Side-chain changes in a minibinder against a YchJ-like protein

The surface this binder covers combines a helical stretch, several strands and nearby loops, with nonpolar side chains lying among charged ones. It belongs to the YchJ-like middle NTF2-like domain-containing protein from Gallaecimonas, and the binder is a helical miniprotein of 74 residues. All structures and outcomes here are computed predictions about the interface, not measurements.

Target sequence: MQPDCLCGSALPYDRCCGPLHQGAEAANAEALMRARYCAHVVNRPQFILDSWHGSSRPSLADIAPFVALPWHDLVILGHQAGPSESFVTFLARYQDGDKLAFHLEKSRFVKEEGRWYFHSGSYPEPERNGPCPCGSGRKYKSCCRP

Starting binder sequence: MLLAEFIFEVLSGMSDEELEEMYKDRKAAKRIMQRLIEKRGGFLEFMKHVMVMSLLRNAKRIIKEMMERKKRQQ

This is the structural model for those sequences.
Amino acid sequence: MQPDCLCGSALPYDRCCGPLHQGAEAANAEALMRARYCAHVVNRPQFILDSWHGSSRPSLADIAPFVALPWHDLVILGHQAGPSESFVTFLARYQDGDKLAFHLEKSRFVKEEGRWYFHSGSYPEPERNGPCPCGSGRKYKSCCRP
Amino acid sequence: MLLAEFIFEVLSGMSDEELEEMYKDRKAAKRIMQRLIEKRGGFLEFMKHVMVMSLLRNAKRIIKEMMERKKRQQ
């Protein structure tokens, strides 16, 4: 088996996101987030929809342009775990022409009847004077900040 | 490709003067794009965010392409 799951966990796919794609339950919100990211990369949009909380679940057409981005990598920045609600903050980068763009999100997950679901996200602003999340080595304010 | 078409659809119908303003002023571009997204409606929050960030990142290229598209429609 080639080495690493595309989610960046340092585990092979069949011991990381693969089981979840085949129907196993996520042990926590971070595991679900990784599997949802991998589903973007390997084009399994039904997994993305099935793991979305029903109150806010979109159509396939609604997510298609986001799934189709040429995703490059994922970094989990934080996990605020709770018994029925968790937040996972992550940085996902995608190819945008000759450069990497980034998507920074704090995702809310909820647990219902023993299952974790993605519910909604918010989009925190990177630190102005910090390194740009795109990986250029420039400050955010001088690189990708609009 | 798919993202770009959503952006172009939202920007359709804008005057050349409005597109030139967006080209010259990133704050105006953000404000105008957000207004058009809300007027159109029907977008998920993550898509609104991605469209705005993509526009701001690629403003000159996207607006120039919109201007060319409007010329072809005349």

At the start, binder Leu2, Leu3 and Phe6 cover target Pro65 and Leu69. The binder's fourth helix and the loop before it reach from target Asp62 and Phe66 across to Pro146. Each variant is made from, and compared with, the working design, meaning the best one so far.

1. M47F changes a methionine in the binder's fourth helix that rests on target Pro65 and Phe66. For this change, the model expects binding to fall. The variant cannot be placed reliably on the target, so its contacts are unknown. A rigid ring may fit this spot less well than a flexible methionine chain.

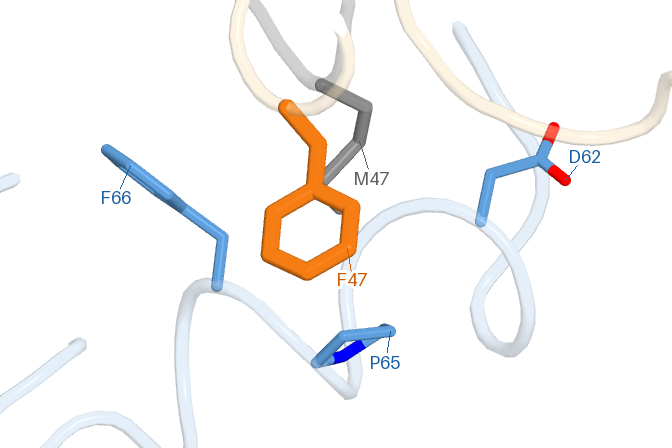
M47F beside target Asp62, Pro65 and Phe66, with the old side chain gray, the new one orange and the target's residues blue. Each close-up shows one of several predicted models, with close polar atoms joined by dashes; only those that persist from model to model count as bonds in the text.

2. F46Y adds a hydroxyl to binder Phe46, a fourth-helix residue that lies against target Trp52, Ile63 and Phe66 and makes a backbone hydrogen bond to Tyr123. The computed result is weaker binding to the target. No dependable bound structure emerges. Perhaps the ring holds the added hydroxyl where it finds neither room nor a partner.

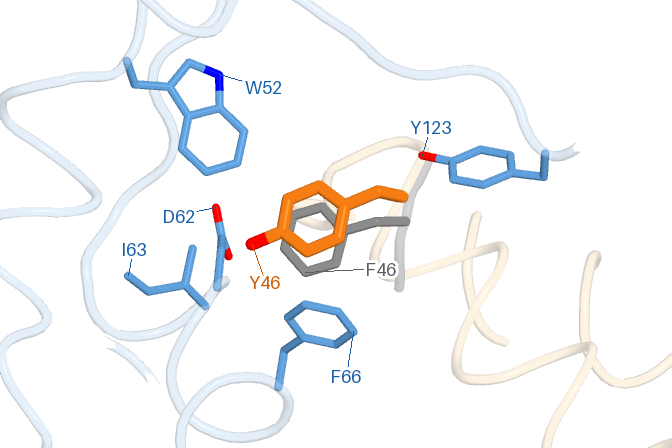
F46Y among target Trp52, Ile63, Phe66 and Tyr123.

3. L44S puts a small polar residue in place of a binder loop leucine that touches target Pro58 and Asp62. With L44S, predicted binding improves, and this becomes the working design. Ser44 hydrogen-bonds to Asp62 through both backbone and side chain, which plausibly suits an acidic neighbour better than leucine does. Elsewhere, binder Met1, Leu3 and Met47 gain contact with target Leu69, Pro65 and Asp62, respectively. Binder Phe46 loses its bond to Tyr123, while Met53 and Arg57 part from target Pro146 and Ala101.

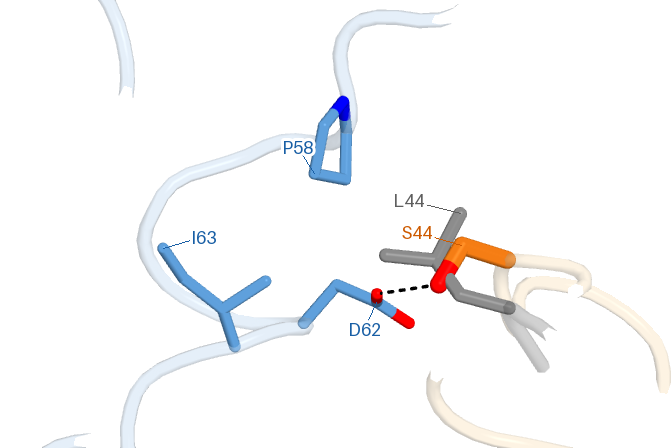
L44S near target Pro58, Asp62 and Ile63.

4. G42K places a long, positive side chain at binder Gly42, a loop residue that only grazes target Asp62. The variant is predicted to be a far poorer binder than the working design. Its position on the target is uncertain. Although lysine could attract aspartate, the loop may depend on glycine's small size or backbone freedom.

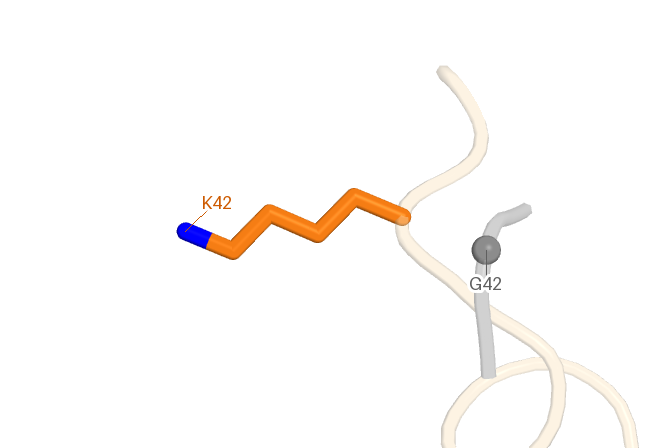
G42K, with no target residue close enough to be drawn.

5. L2I moves the side-chain branch of binder Leu2, which sits in the opening loop against target Ala64 and Pro65. Per the model, this probably impairs recognition of the target. Ile2 still meets Pro65 but no longer Ala64, suggesting that a side chain branched nearer the backbone covers less of this patch.

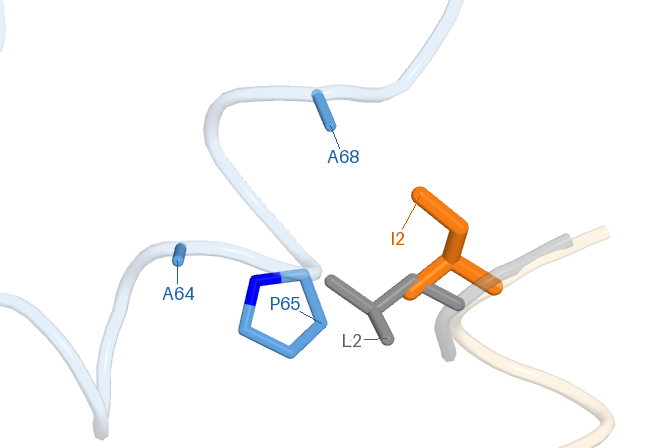
L2I beside target Ala64, Pro65 and Ala68.

6. L3Q brings an amide into the binder's first helix, where Leu3 lies on target Pro65 and Leu69. The model expects binding to fall sharply. It offers no trustworthy arrangement of the complex. Both of leucine's partners are nonpolar, so glutamine would probably shed water there without gaining hydrogen bonds in return.

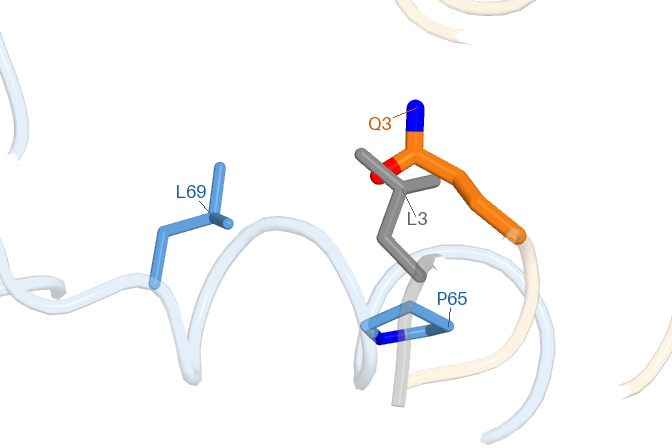
L3Q overlaid on the earlier design's pose, with target Pro65 and Leu69.

7. L56I alters binder Leu56, which meets target Pro146 from the fourth helix. The computation gives much weaker binding to the target. The new contacts cannot be established. The two residues are equally large and both nonpolar, so shape is a likely cause, along with isoleucine's lesser preference for helices.

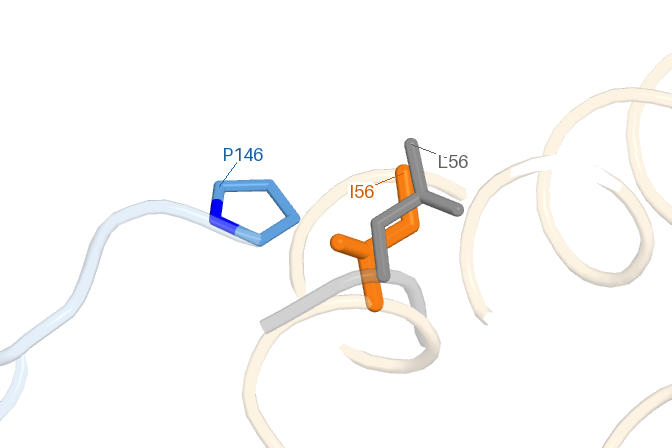
L56I next to target Pro146.

8. F46Y is now made alongside Ser44, in a design where binder Phe46 touches target Trp52, Phe66 and His103. With this change, modelled binding weakens greatly. Once more the model cannot settle on a bound arrangement. Tyrosine fares poorly in both backgrounds, which supports the idea that a longer, hydroxyl-tipped ring is hard to accommodate.

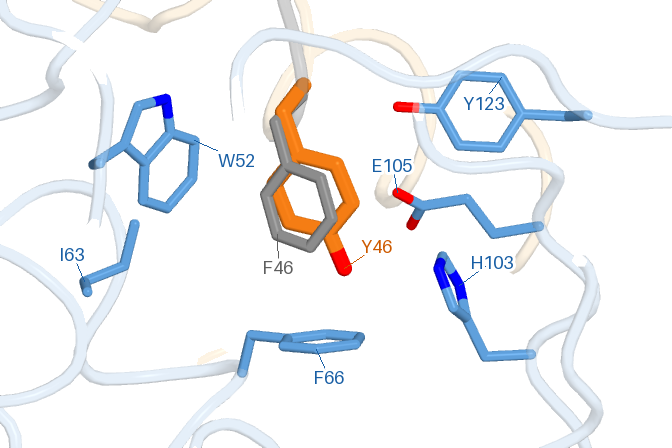
F46Y overlaid on the earlier design's pose, among target Trp52, Phe66, His103 and Glu105.

9. F46E exchanges the same binder ring, against target Trp52, Phe66 and His103, for a flexible acidic side chain. The prediction is a much poorer binder than the working design. Glu46 has no reliable placement. A negative charge would plausibly be costly among aromatic residues, and nearby target Glu105 could repel it.

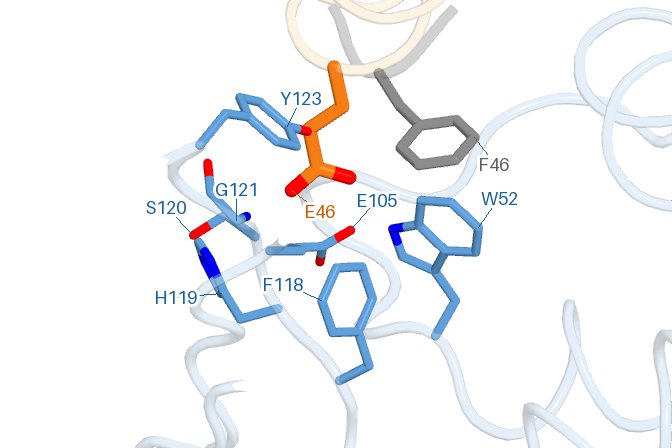
F46E overlaid on the earlier design's pose, with target Trp52, Glu105, Phe118 and Tyr123.

10. N58W installs a large aromatic group at binder Asn58, a fourth-helix residue in faint contact with target Asp96 and Lys99. Per the model, this probably impairs recognition severely. The bound geometry is left unresolved. Tryptophan may be too bulky and too nonpolar for this charged edge of the site.

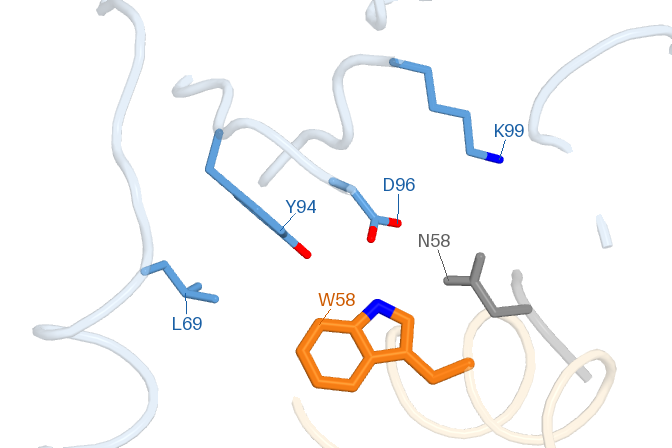
N58W overlaid on the earlier design's pose, near target Tyr94, Asp96 and Lys99.

11. M47W enlarges binder Met47, which in the working design lies against target Asp62, Ile63 and Pro65. The model expects binding to drop steeply. No credible contacts can be read for the tryptophan. Together with M47F, the result suggests that the space against the target helix admits a pliable chain more readily than an aromatic ring.

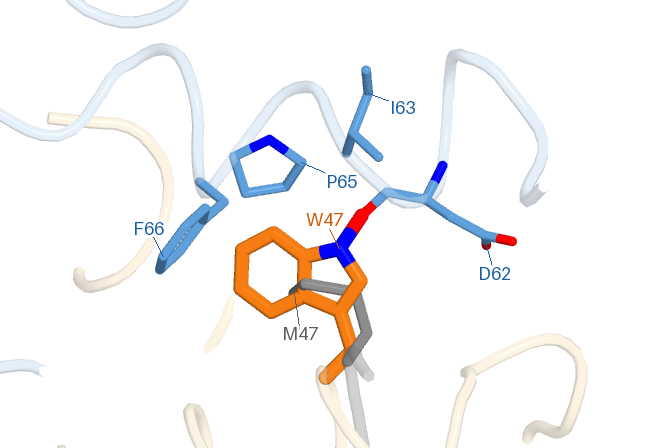
M47W beside target Asp62, Ile63, Pro65 and Phe66.

12. F6W widens the ring of binder Phe6, which rests on target Pro65 from the first helix. Computed binding to the target is far weaker. The model is unsure where this variant sits. Aromatic rings often pair well with proline, so the difficulty may be tryptophan's size, either at the interface or within the binder.

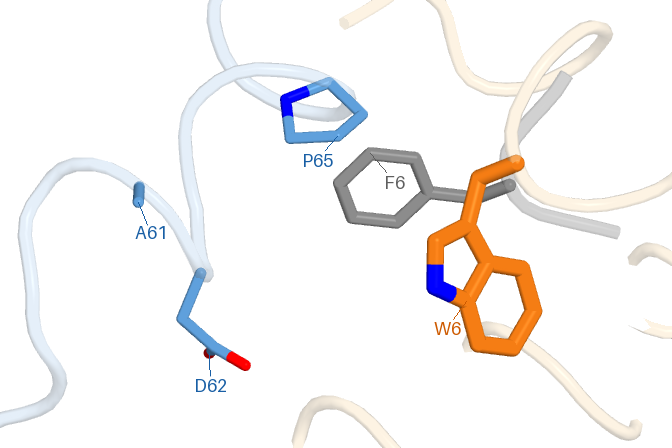
F6W overlaid on the earlier design's pose, with target Ala61, Asp62 and Pro65.

13. V50A trims binder Val50, a fourth-helix neighbour of target Phe66. With V50A, predicted binding weakens a great deal. There is no firm picture of the resulting complex. Alanine suits helices well, so the likelier cost is the loss of nonpolar bulk against the target's ring.

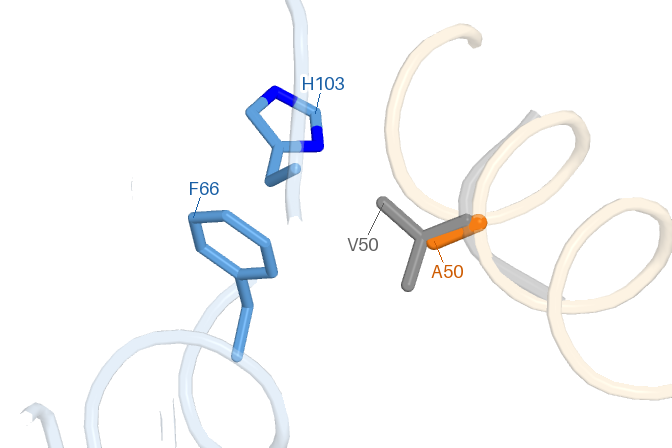
V50A overlaid on the earlier design's pose, near target Phe66 and His103.

14. M53Q makes a fourth-helix position more polar where binder Met53 has no consistent contact with the target. The variant is expected to bind far more poorly than the working design. Gln53 finds no regular partner either, but binder Arg57 loses its hydrogen bond to the backbone of target Phe102. Direct contacts at position 53 do not explain the outcome; methionine may help position the arginine, one helical turn away.

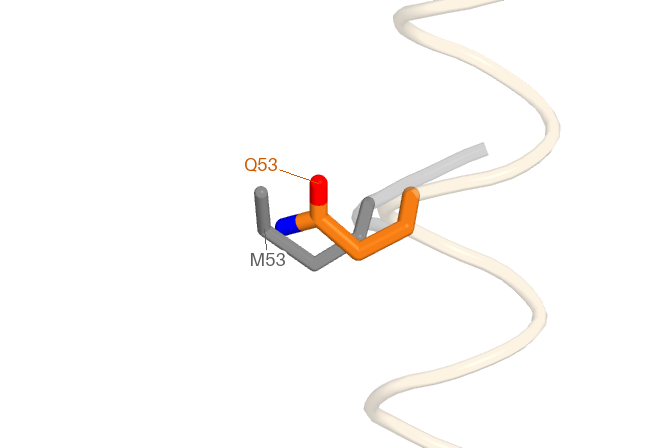
M53Q, with no target residue near enough to be shown.

15. G42H introduces an imidazole ring at binder Gly42, in the loop that brushes target Asp62. Per the model, recognition of the target probably suffers badly. The variant cannot be positioned with confidence. Histidine and lysine differ considerably yet fare alike, which points toward the loss of glycine as the shared problem.

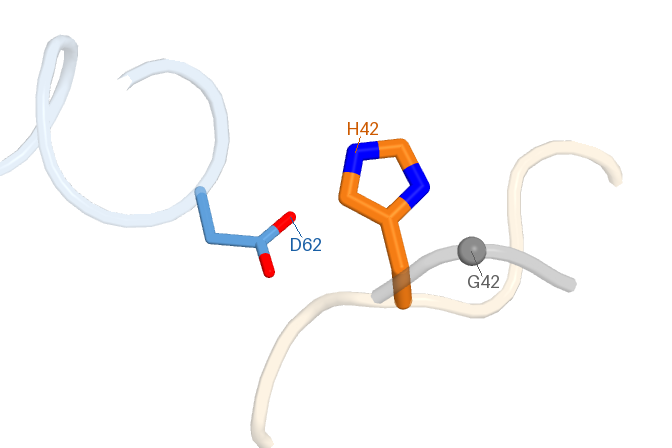
G42H next to target Asp62.

16. F46Q substitutes a neutral amide for the binder ring that contacts target Trp52, Phe66 and His103. The model expects binding to rise substantially, and this variant, which retains Ser44, becomes the working design. Gln46 lies against Phe66 and target Glu105, and hydrogen-bonds to the latter. A flexible, uncharged donor can probably satisfy that acid in a way that rigid tyrosine and negative glutamate cannot. Binder Leu3 also gains target Tyr94, binder Phe43 meets Pro65, and Ser44 forms a backbone-to-backbone hydrogen bond with target Asp62. Meanwhile, binder Met1 leaves Leu69, and Leu2 leaves Ala64 and Pro65.

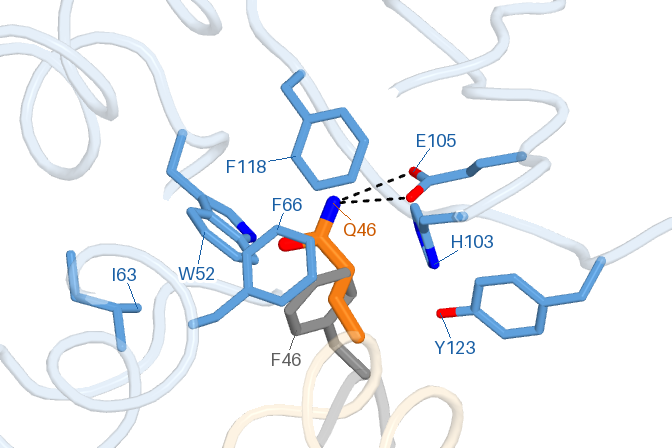
F46Q among target Trp52, Phe66, His103 and Glu105.

17. G42R puts arginine at binder Gly42, which now skims target Ala61, Asp62 and Pro65. The computed outcome is weaker binding, so glycine stays. Arg42 forms a salt bridge with Asp62, and binder Arg57 forms another with target Asp96. However, Arg57 loses its packing and hydrogen bond with target Phe102, binder Phe6 leaves Pro65, and binder Arg26 approaches the like charge of target Arg145. These costs, perhaps with strain in the loop, appear to outweigh the new charge pairs.

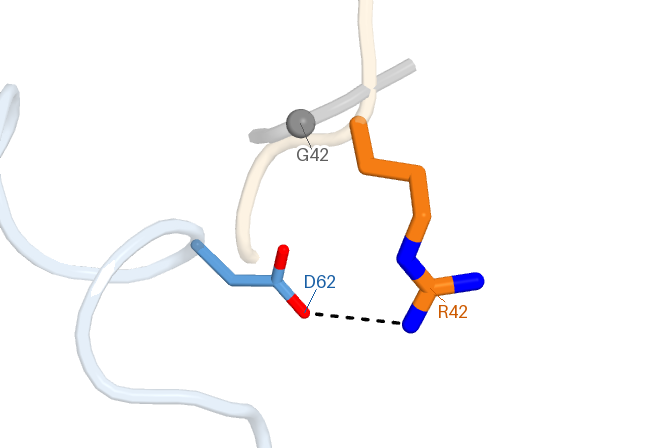
G42R next to target Asp62.

The best design overall carries L44S and F46Q. It is predicted to bind far better than the start, and its interface is modelled with confidence.

Final binder sequence: MLLAEFIFEVLSGMSDEELEEMYKDRKAAKRIMQRLIEKRGGFSEQMKHVMVMSLLRNAKRIIKEMMERKKRQQ

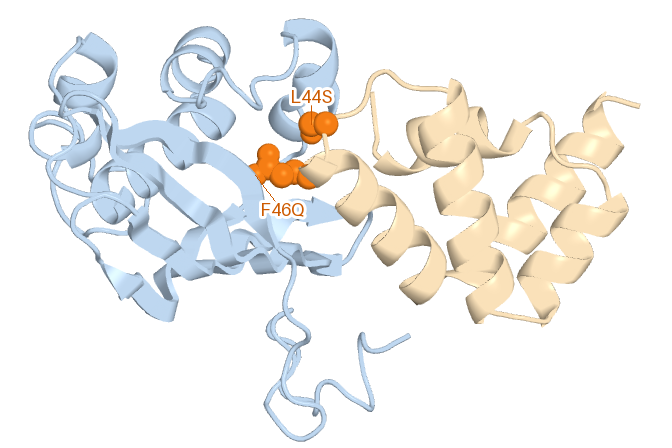
The whole final complex, with the target pale blue, the binder pale orange and the side chains changed by L44S and F46Q as orange spheres.

The predictions favor a binder that covers the target's Pro65, Phe66 and Leu69 with closely fitted nonpolar side chains. Binder Leu3, Phe6, Phe43, Met47 and Val50 provide that cover. Among the residues compared, the preferences are a nonpolar leucine at 3, a modest aromatic ring at 6, a flexible methionine at 47 and valine's bulk at 50. Further along the site, binder Leu56 rests on target Pro146. Binder His49 meets target Tyr123, and binder Arg57 bonds to the backbone of target Phe102 while touching Cys144 and Pro146, though neither position is varied here.

The favored polar contacts pair neutral binder side chains with the target's acids: a small serine at 44 lets the loop backbone bond with that of Asp62, and glutamine at 46 reaches Glu105. Binder Gly42 and Met53 are worth keeping despite little direct contact. The predictions argue against aromatic rings at 47, tryptophan at 6 or 58, tyrosine or a negative charge at 46, glutamine at 3 or 53, and even the seemingly mild exchange of leucine for isoleucine at 2 or 56.